Biochemist: The target is the putative C-terminal domain of an Agaricomycetes protein, annotated as a phosphogluconate dehydrogenase NAD-binding domain-containing protein. Its sequence is: MSYAGLSKGITGLFITIILAAHANSPATSEALLQELNDSQPELLARIIRTVPAMIPKAYRWVGEMEEIAGFVGGGEGEIYQGMAKVFGRVEASVATGNDDVERLQEFVEAAKRRKGI

The starting design is an antibody Fv: VH: DVQLQESGPSLVKPSQTLSLTCSVTGDSVSTKYWSWIRKFPGNRLEYMGYVDPGGQSYYNPSLKSRISITRDTSKNQYYLDLNSVTTEDTATYYCANGALKYWGQGTLVTVSA VL: DIVLTQSPATLSVTPGNSVSLSCRASQSVGNKLHWYQQKSHESPRLLIKAASERVSGIPSRFSGSGSGTDFTLSINSVETEDFGMYFCQQDLLFPLTFGGGTKLEIK

Modelled complex:
Amino acid sequence: MSYAGLSKGITGLFITIILAAHANSPATSEALLQELNDSQPELLARIIRTVPAMIPKAYRWVGEMEEIAGFVGGGEGEIYQGMAKVFGRVEASVATGNDDVERLQEFVEAAKRRKGI
Amino acid sequence: DVQLQESGPSLVKPSQTLSLTCSVTGDSVSTKYWSWIRKFPGNRLEYMGYVDPGGQSYYNPSLKSRISITRDTSKNQYYLDLNSVTTEDTATYYCANGALKYWGQGTLVTVSA
Amino acid sequence: DIVLTQSPATLSVTPGNSVSLSCRASQSVGNKLHWYQQKSHESPRLLIKAASERVSGIPSRFSGSGSGTDFTLSINSVETEDFGMYFCQQDLLFPLTFGGGTKLEIK
Repeated sequence: MSYAGLSKGITGLFITIILAAHANSPATSEALLQELNDSQPELLARIIRTVPAMIPKAYRWVGEMEEIAGFVGGGEGEIYQGMAKVFGRVEASVATGNDDVERLQEFVEAAKRRKGI
Repeated sequence: DVQLQESGPSLVKPSQTLSLTCSVTGDSVSTKYWSWIRKFPGNRLEYMGYVDPGGQSYYNPSLKSRISITRDTSKNQYYLDLNSVTTEDTATYYCANGALKYWGQGTLVTVSA
Repeated sequence: DIVLTQSPATLSVTPGNSVSLSCRASQSVGNKLHWYQQKSHESPRLLIKAASERVSGIPSRFSGSGSGTDFTLSINSVETEDFGMYFCQQDLLFPLTFGGGTKLEIK
């Protein structure tokens, strides 16, 4: 298992929580952004850098996550099966233009404004 | 104002390669996402795959070993090749944009010995 | 793959009456569910995107509702031009998938 499983898995968690917060409500999305800015500014900086860079690469990461899932195996391998689905969700949004990618980009732009960049 | 038009043979023999062309007008093959979809007898629709603005293609796993989607940006066309066809590949084939909003008229391809 | 199950398979209706068509997803698709109409010898026509957003040019008698796994296309006061096939389609997760369709026919 390579370092890519950790690095890409972290990005998958960012995607998951950003989209889940948005689906819950605008207030939940704003609260997530505020809490990250207040308590976890290094994670917010990582979101700003890695989420936009991931979007055009997500289609390649689906297969990578499936391979890591097979290597890990068992119940723990299901973590990486889930990550494959997260990147498959981004791939679908890129292909069709549905609003998932737009929601990710909006969160990143709001984060940049909070940081003054 | 985007228009898509499928072309190619209407009859293909088993074990051969099914090859279709989609001609696009009113938009650019090189800057957008373009898809192939087919409809079987009995009204079952299957998404086959797409090509992205960089020319990379992505396929439904159900077809992965048999399908190729390519493009020619100078002709503003993209293509479907489906290898080793059987009678079960008889369907109406559609090209469409990435959002599946603009569709060609469809072309019936019959696979028959 | 996400399976979309449409019901009923066939719906017979007298023009002027209202109908509802069901689409159920095997897992949540959020609002990433779209509705198409396909008449004989035509290509599919997008009616409703994102569960409830009517596409420009689509008559107001068409409406969509639902989220997650259960979705409904409603047609108020069906007109004779509305008869044909209706498909739901999801784009939450690749590969994109379609429902099996509902045939709307004159009673």

How does it sit?

Structural biologist: It lies along the target's helical stretch from Lys85 to Thr96 and reaches the loop residue Asn98 and the aspartates beyond. All structures and binding effects here come from prediction, not from laboratory experiments. Numbering is sequential along each chain, with H: marking the heavy chain and L: the light.

H:Tyr33 rests on target Val94 and Ala95, H:Tyr50 hydrogen-bonds to target Glu91, and H:Tyr58 meets target Tyr59. In CDR-L3, L:Leu92, L:Leu93, L:Phe94 and L:Leu96 cover the helix, while L:Asp91 hydrogen-bonds to target Thr96 and Asn98. L:Lys32 forms salt bridges with target Asp99 and Asp100, though it also lies near the positively charged target Arg89.

Biochemist: What does H:Tyr50→Asn/L:Lys32→His do?

Structural biologist: Predicted affinity decreases. In CDR-H2, H:Asn50 bonds to the backbone of target Ala95 instead of to Glu91. In CDR-L1, the mostly neutral H-bonding ring of L:His32 trades the salt bridges for a hydrogen bond to target Asp100. The pose shifts, and L:Asp91 loses target Thr96. Either replacement could be responsible, and the starting sequence remains the working design.

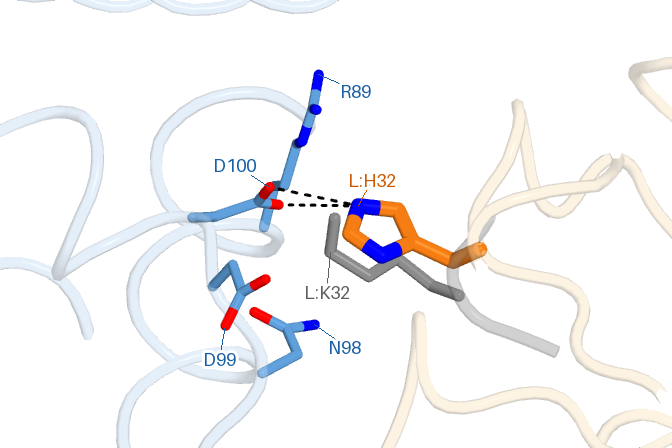
L:Lys32→His beside target Arg89, Asn98, Asp99 and Asp100, with the old side chain gray, the new one orange and target residues blue. Throughout, dashed lines are the polar contacts of just the one model drawn; the description keeps to bonds found in a majority of the models.

Biochemist: And L:Asp91→Phe?

Structural biologist: The predicted effect is negative. The backbone bond to target Asn98 survives, but a phenyl ring cannot make the aspartate's side-chain hydrogen bonds, and contact with target Thr96 disappears. This spot probably needs a polar partner.

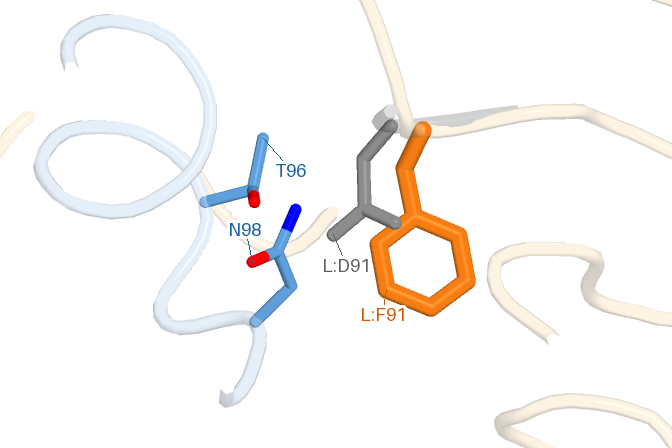
L:Asp91→Phe with target Thr96 and Asn98.

Biochemist: How does H:Gln56→Asn/H:Ala99→Ser fare?

Structural biologist: Predicted affinity increases greatly, and this mutant becomes the working design. Before and after, H:56 in CDR-H2 only grazes target Tyr59, and H:99 in CDR-H3 only grazes target Ala95 and Thr96. Elsewhere, L:Phe94 gains contact with target Ala95, and H:Tyr58 leaves target Tyr59. These small changes don't explain the gain, and this mutant cannot separate the two replacements.

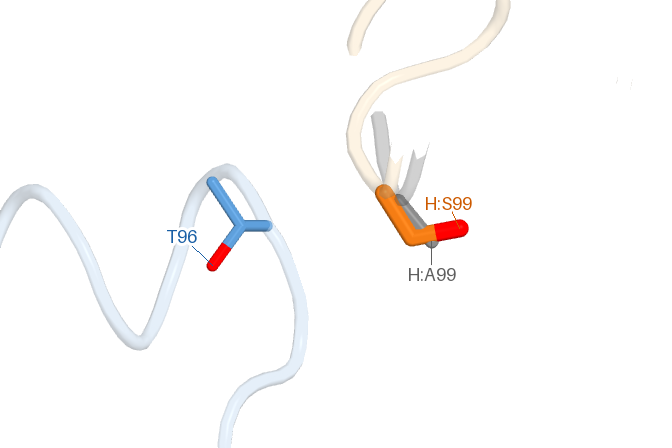
H:Ala99→Ser with target Thr96.

Biochemist: What about H:Tyr33→Ala?

Structural biologist: It is predicted to weaken binding. The CDR-H1 ring covers target Val94 and Ala95, which a methyl group hardly reaches. H:Tyr50 also loses its bond to target Glu91, so the ring may both bury nonpolar surface and help position its neighbor. A new backbone bond between L:Phe94 and target Gly88 apparently does not compensate.

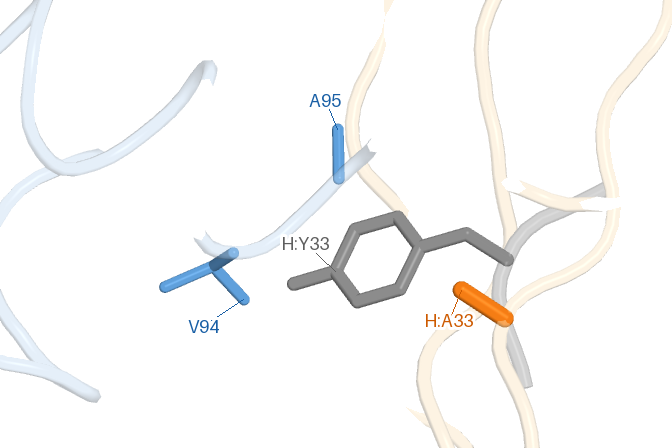
H:Tyr33→Ala with target Val94 and Ala95.

Biochemist: What happens with L:Asp91→Gln?

Structural biologist: Predicted affinity is essentially unchanged, so the aspartate stays. Glutamine gives up the side-chain bond to target Asn98, but keeps the backbone bond and still hydrogen-bonds to target Thr96. Set beside phenylalanine, this suggests that the bond to Thr96 matters more than the negative charge.

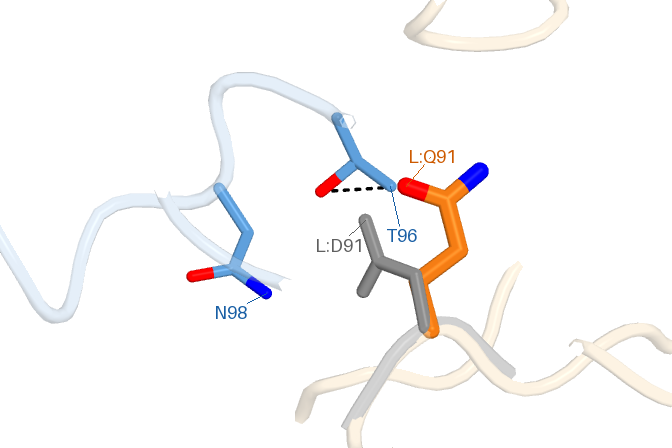
L:Asp91→Gln with target Thr96 and Asn98.

Biochemist: And H:Tyr33→Leu/L:Asn31→Arg?

Structural biologist: Here the predicted effect is strongly negative. H:Leu33 reaches target Ala95 but not Val94, and H:Tyr50 again loses target Glu91. In CDR-L1, L:Asn31 brushes target Asp99, whereas the arginine finds no lasting partner despite the acids nearby. The losses around H:33 echo the alanine mutant, but the arginine may share the blame.

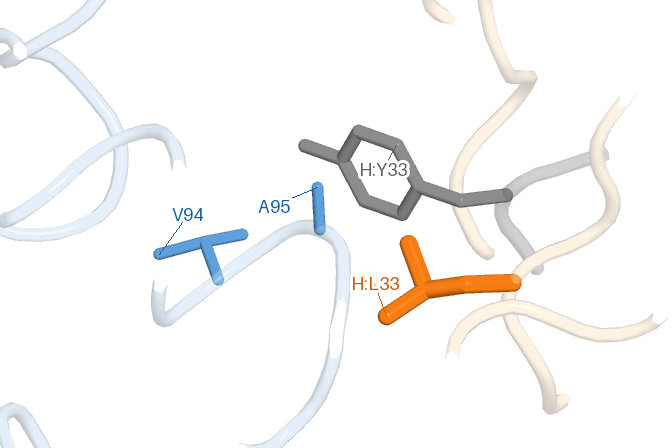
H:Tyr33→Leu with target Val94 and Ala95.

Biochemist: What does L:Leu93→Gln give?

Structural biologist: Predicted affinity decreases sharply. Leucine lies against target Gly88 and Arg89. Glutamine keeps Arg89 and bonds to the backbone of target Lys85, but leaves Gly88, while L:Phe94 loses target Ala95. A glycine leaves an open patch on a helix, and a nonpolar side chain probably suits that area better than an amide, which is costly to strip of water.

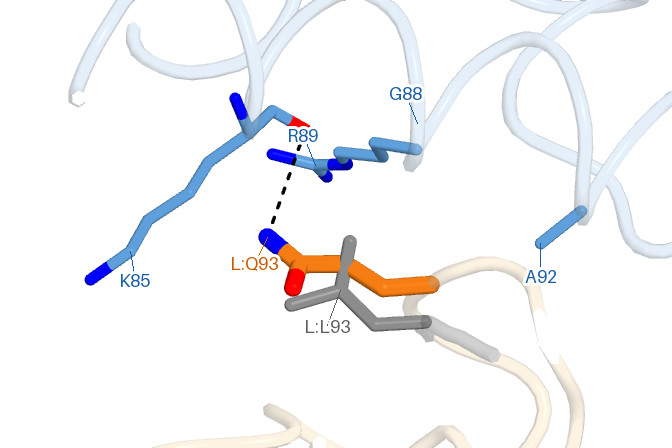
L:Leu93→Gln with target Lys85, Gly88, Arg89 and Ala92.

Biochemist: How about H:Ser99→Met?

Structural biologist: The predicted effect is neutral, and serine is kept. Though longer and greasier, methionine skims target Ala95 and Thr96 just as lightly, so the extra bulk seems to go unused.

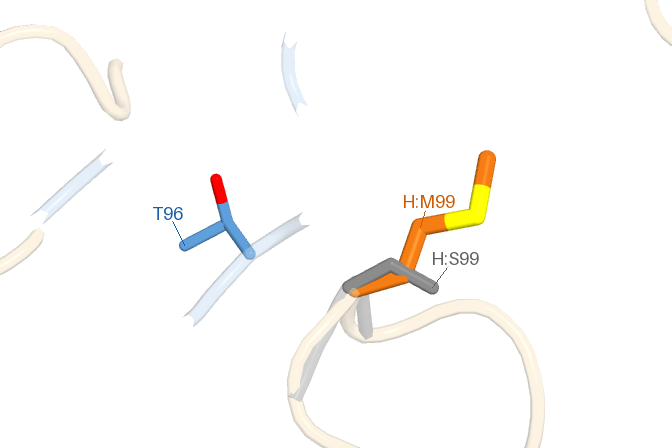
H:Ser99→Met with target Thr96.

Biochemist: And H:Ser99→Pro/L:Leu93→Phe?

Structural biologist: Predicted affinity holds about level, and neither replacement is carried forward. H:Pro99 sits more snugly on target Thr96, and L:Phe93 lies on target Lys85 and Arg89 instead of Gly88 and Arg89. Glutamine also leaves Gly88, so nonpolar character at L:93 may count for more than that particular contact, although the proline could be masking a cost.

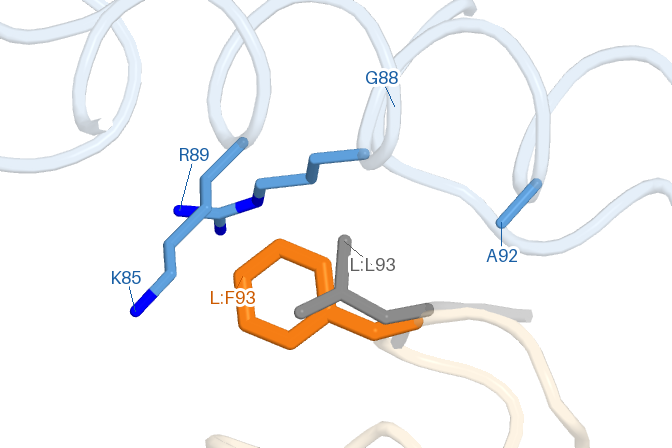
L:Leu93→Phe with target Lys85, Gly88, Arg89 and Ala92.

Biochemist: What comes of L:Asp91→Ala/L:Leu96→Tyr?

Structural biologist: The pair is predicted to weaken binding severely. The complex cannot be placed reliably, so I can't describe new contacts. Both original residues meet target Thr96. Alanine has no side-chain hydrogen bond to offer, and tyrosine may crowd the leucine's space, but their effects can't be told apart.

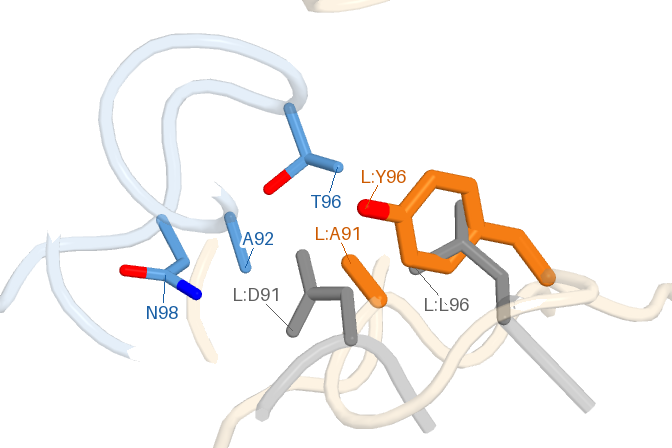
L:Asp91→Ala/L:Leu96→Tyr with target Ala92, Thr96 and Asn98.

Biochemist: What about H:Tyr50→Asn/L:Leu92→Asp?

Structural biologist: There is a large decrease in predicted affinity. L:Leu92 rests on target Arg89, but the aspartate forms no salt bridge there and only skirts target Ala92, Thr96 and Asn98. H:Asn50 again exchanges target Glu91 for the Ala95 backbone, the pose shifts, and L:Asp91 loses its bond to target Thr96. That pattern appears in both H:Asn50 mutants, hinting that the longer tyrosine holds the Fv in register, though asparagine is never seen alone.

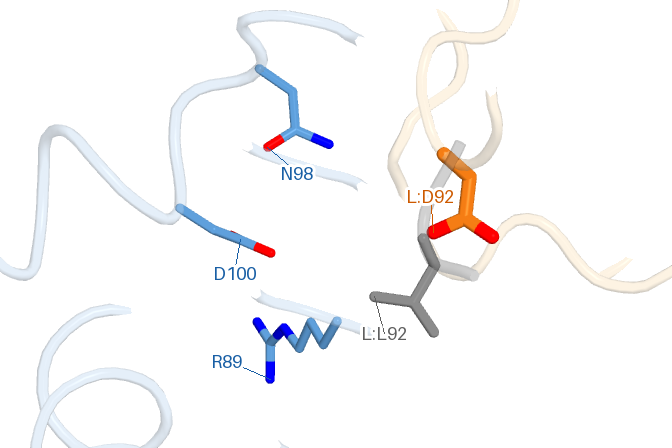
L:Leu92→Asp with target Arg89, Asn98 and Asp100.

Biochemist: And H:Tyr33→Phe/L:Lys32→Arg?

Structural biologist: The predicted effect is heavily negative, with no trustworthy pose. Both replacements look conservative. However, phenylalanine removes the hydroxyl from the ring over target Val94 and Ala95, and arginine brings a broader charged group to where lysine fits between target Arg89 and the aspartates. Either might be at fault.

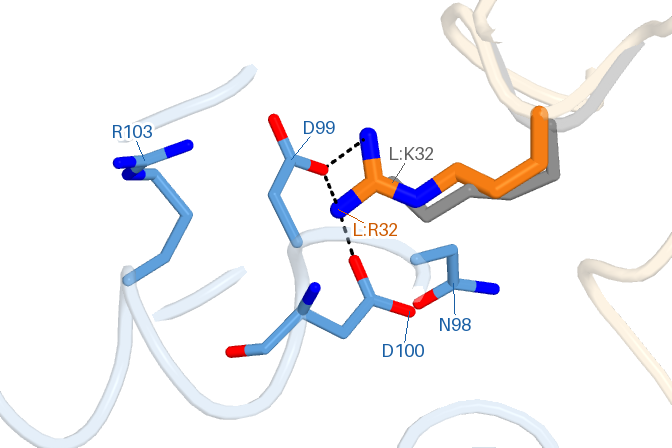
L:Lys32→Arg with target Asn98, Asp99, Asp100 and Arg103.

Biochemist: What does L:Phe94→Leu do?

Structural biologist: It is predicted to strengthen binding, and it joins the working design. Phenylalanine touches target Glu91, Ala92 and Ala95, while leucine keeps Glu91 and Ala92 and lets go of Ala95. Lost contact doesn't explain a gain, but a smaller, branched side chain may fit the helix more comfortably than a rigid ring.

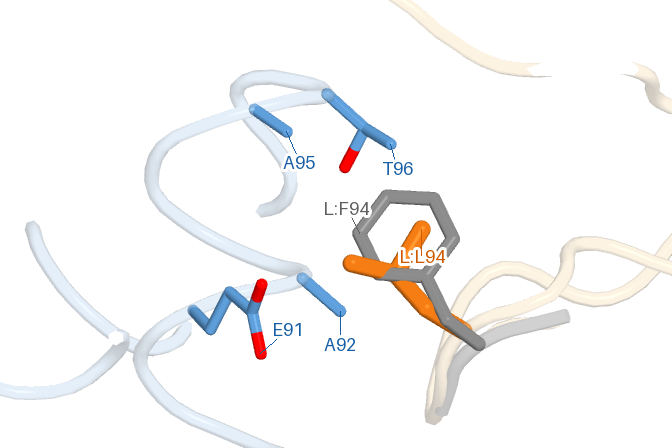
L:Phe94→Leu with target Glu91, Ala92, Ala95 and Thr96.

Biochemist: How does L:Asp91→Arg/L:Leu94→Asn fare?

Structural biologist: Predicted affinity decreases steeply, and the placement is too uncertain to read. Arginine puts a long, positive side chain where a short acid bonds to target Thr96 and Asn98. Asparagine puts a polar group where leucine covers target Glu91 and Ala92. Both are plausible causes.

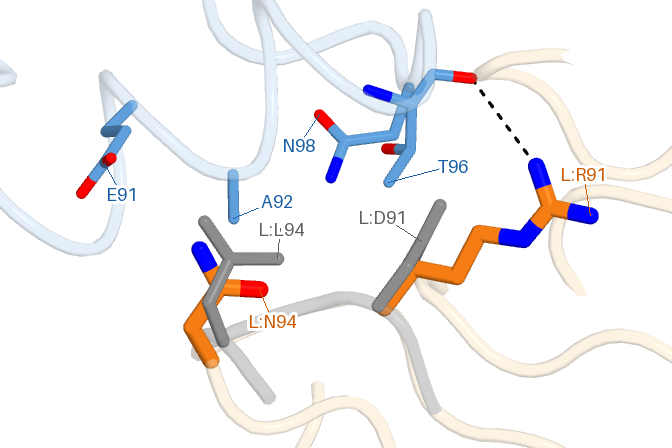
L:Asp91→Arg/L:Leu94→Asn with target Glu91, Ala92, Thr96 and Asn98.

Biochemist: And H:Ser99→Ala?

Structural biologist: This reversion leaves predicted affinity about the same, so serine stays. Either residue makes only glancing contact with target Ala95 and Thr96. The earlier large gain therefore probably owes more to H:Asn56, although this comparison is made with L:Leu94 present.

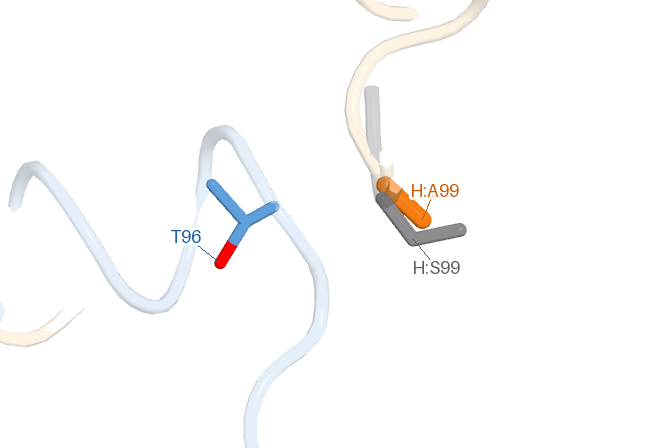
H:Ser99→Ala with target Thr96.

Biochemist: Which design comes out best?

Structural biologist: The one carrying H:Gln56→Asn/H:Ala99→Ser/L:Phe94→Leu. Its interface is modelled with confidence, and its predicted affinity is far above that of the starting design. Its sequence is: VH: DVQLQESGPSLVKPSQTLSLTCSVTGDSVSTKYWSWIRKFPGNRLEYMGYVDPGGNSYYNPSLKSRISITRDTSKNQYYLDLNSVTTEDTATYYCANGSLKYWGQGTLVTVSA VL: DIVLTQSPATLSVTPGNSVSLSCRASQSVGNKLHWYQQKSHESPRLLIKAASERVSGIPSRFSGSGSGTDFTLSINSVETEDFGMYFCQQDLLLPLTFGGGTKLEIK

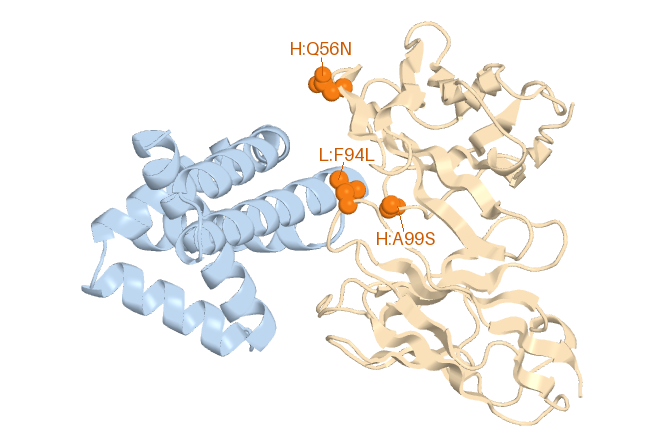
The whole final complex, with the target pale blue, the binder pale orange and side chains that differ from the start as orange spheres.

Biochemist: So what does this target want from a binder?

Structural biologist: The predictions favor nonpolar cover along the helix, held in place by polar contacts. That means a large ring at H:Tyr33 over target Val94 and Ala95, leucine or perhaps phenylalanine at L:93 beside target Arg89, and leucine at L:94 on target Glu91 and Ala92. L:91 needs a hydrogen-bonding partner for target Thr96, either aspartate or glutamine. H:Asn56 appears helpful for reasons the contacts don't reveal, while H:99 tolerates varied side chains.

The predictions also favor keeping H:Tyr50 for target Glu91, L:Lys32 for target Asp99 and Asp100, and the leucines at L:92 and L:96, though that evidence comes only from paired replacements. They argue against shrinking H:Tyr33, removing the hydrogen-bonding group at L:91, or putting polar side chains in place of the leucines that cover the helix.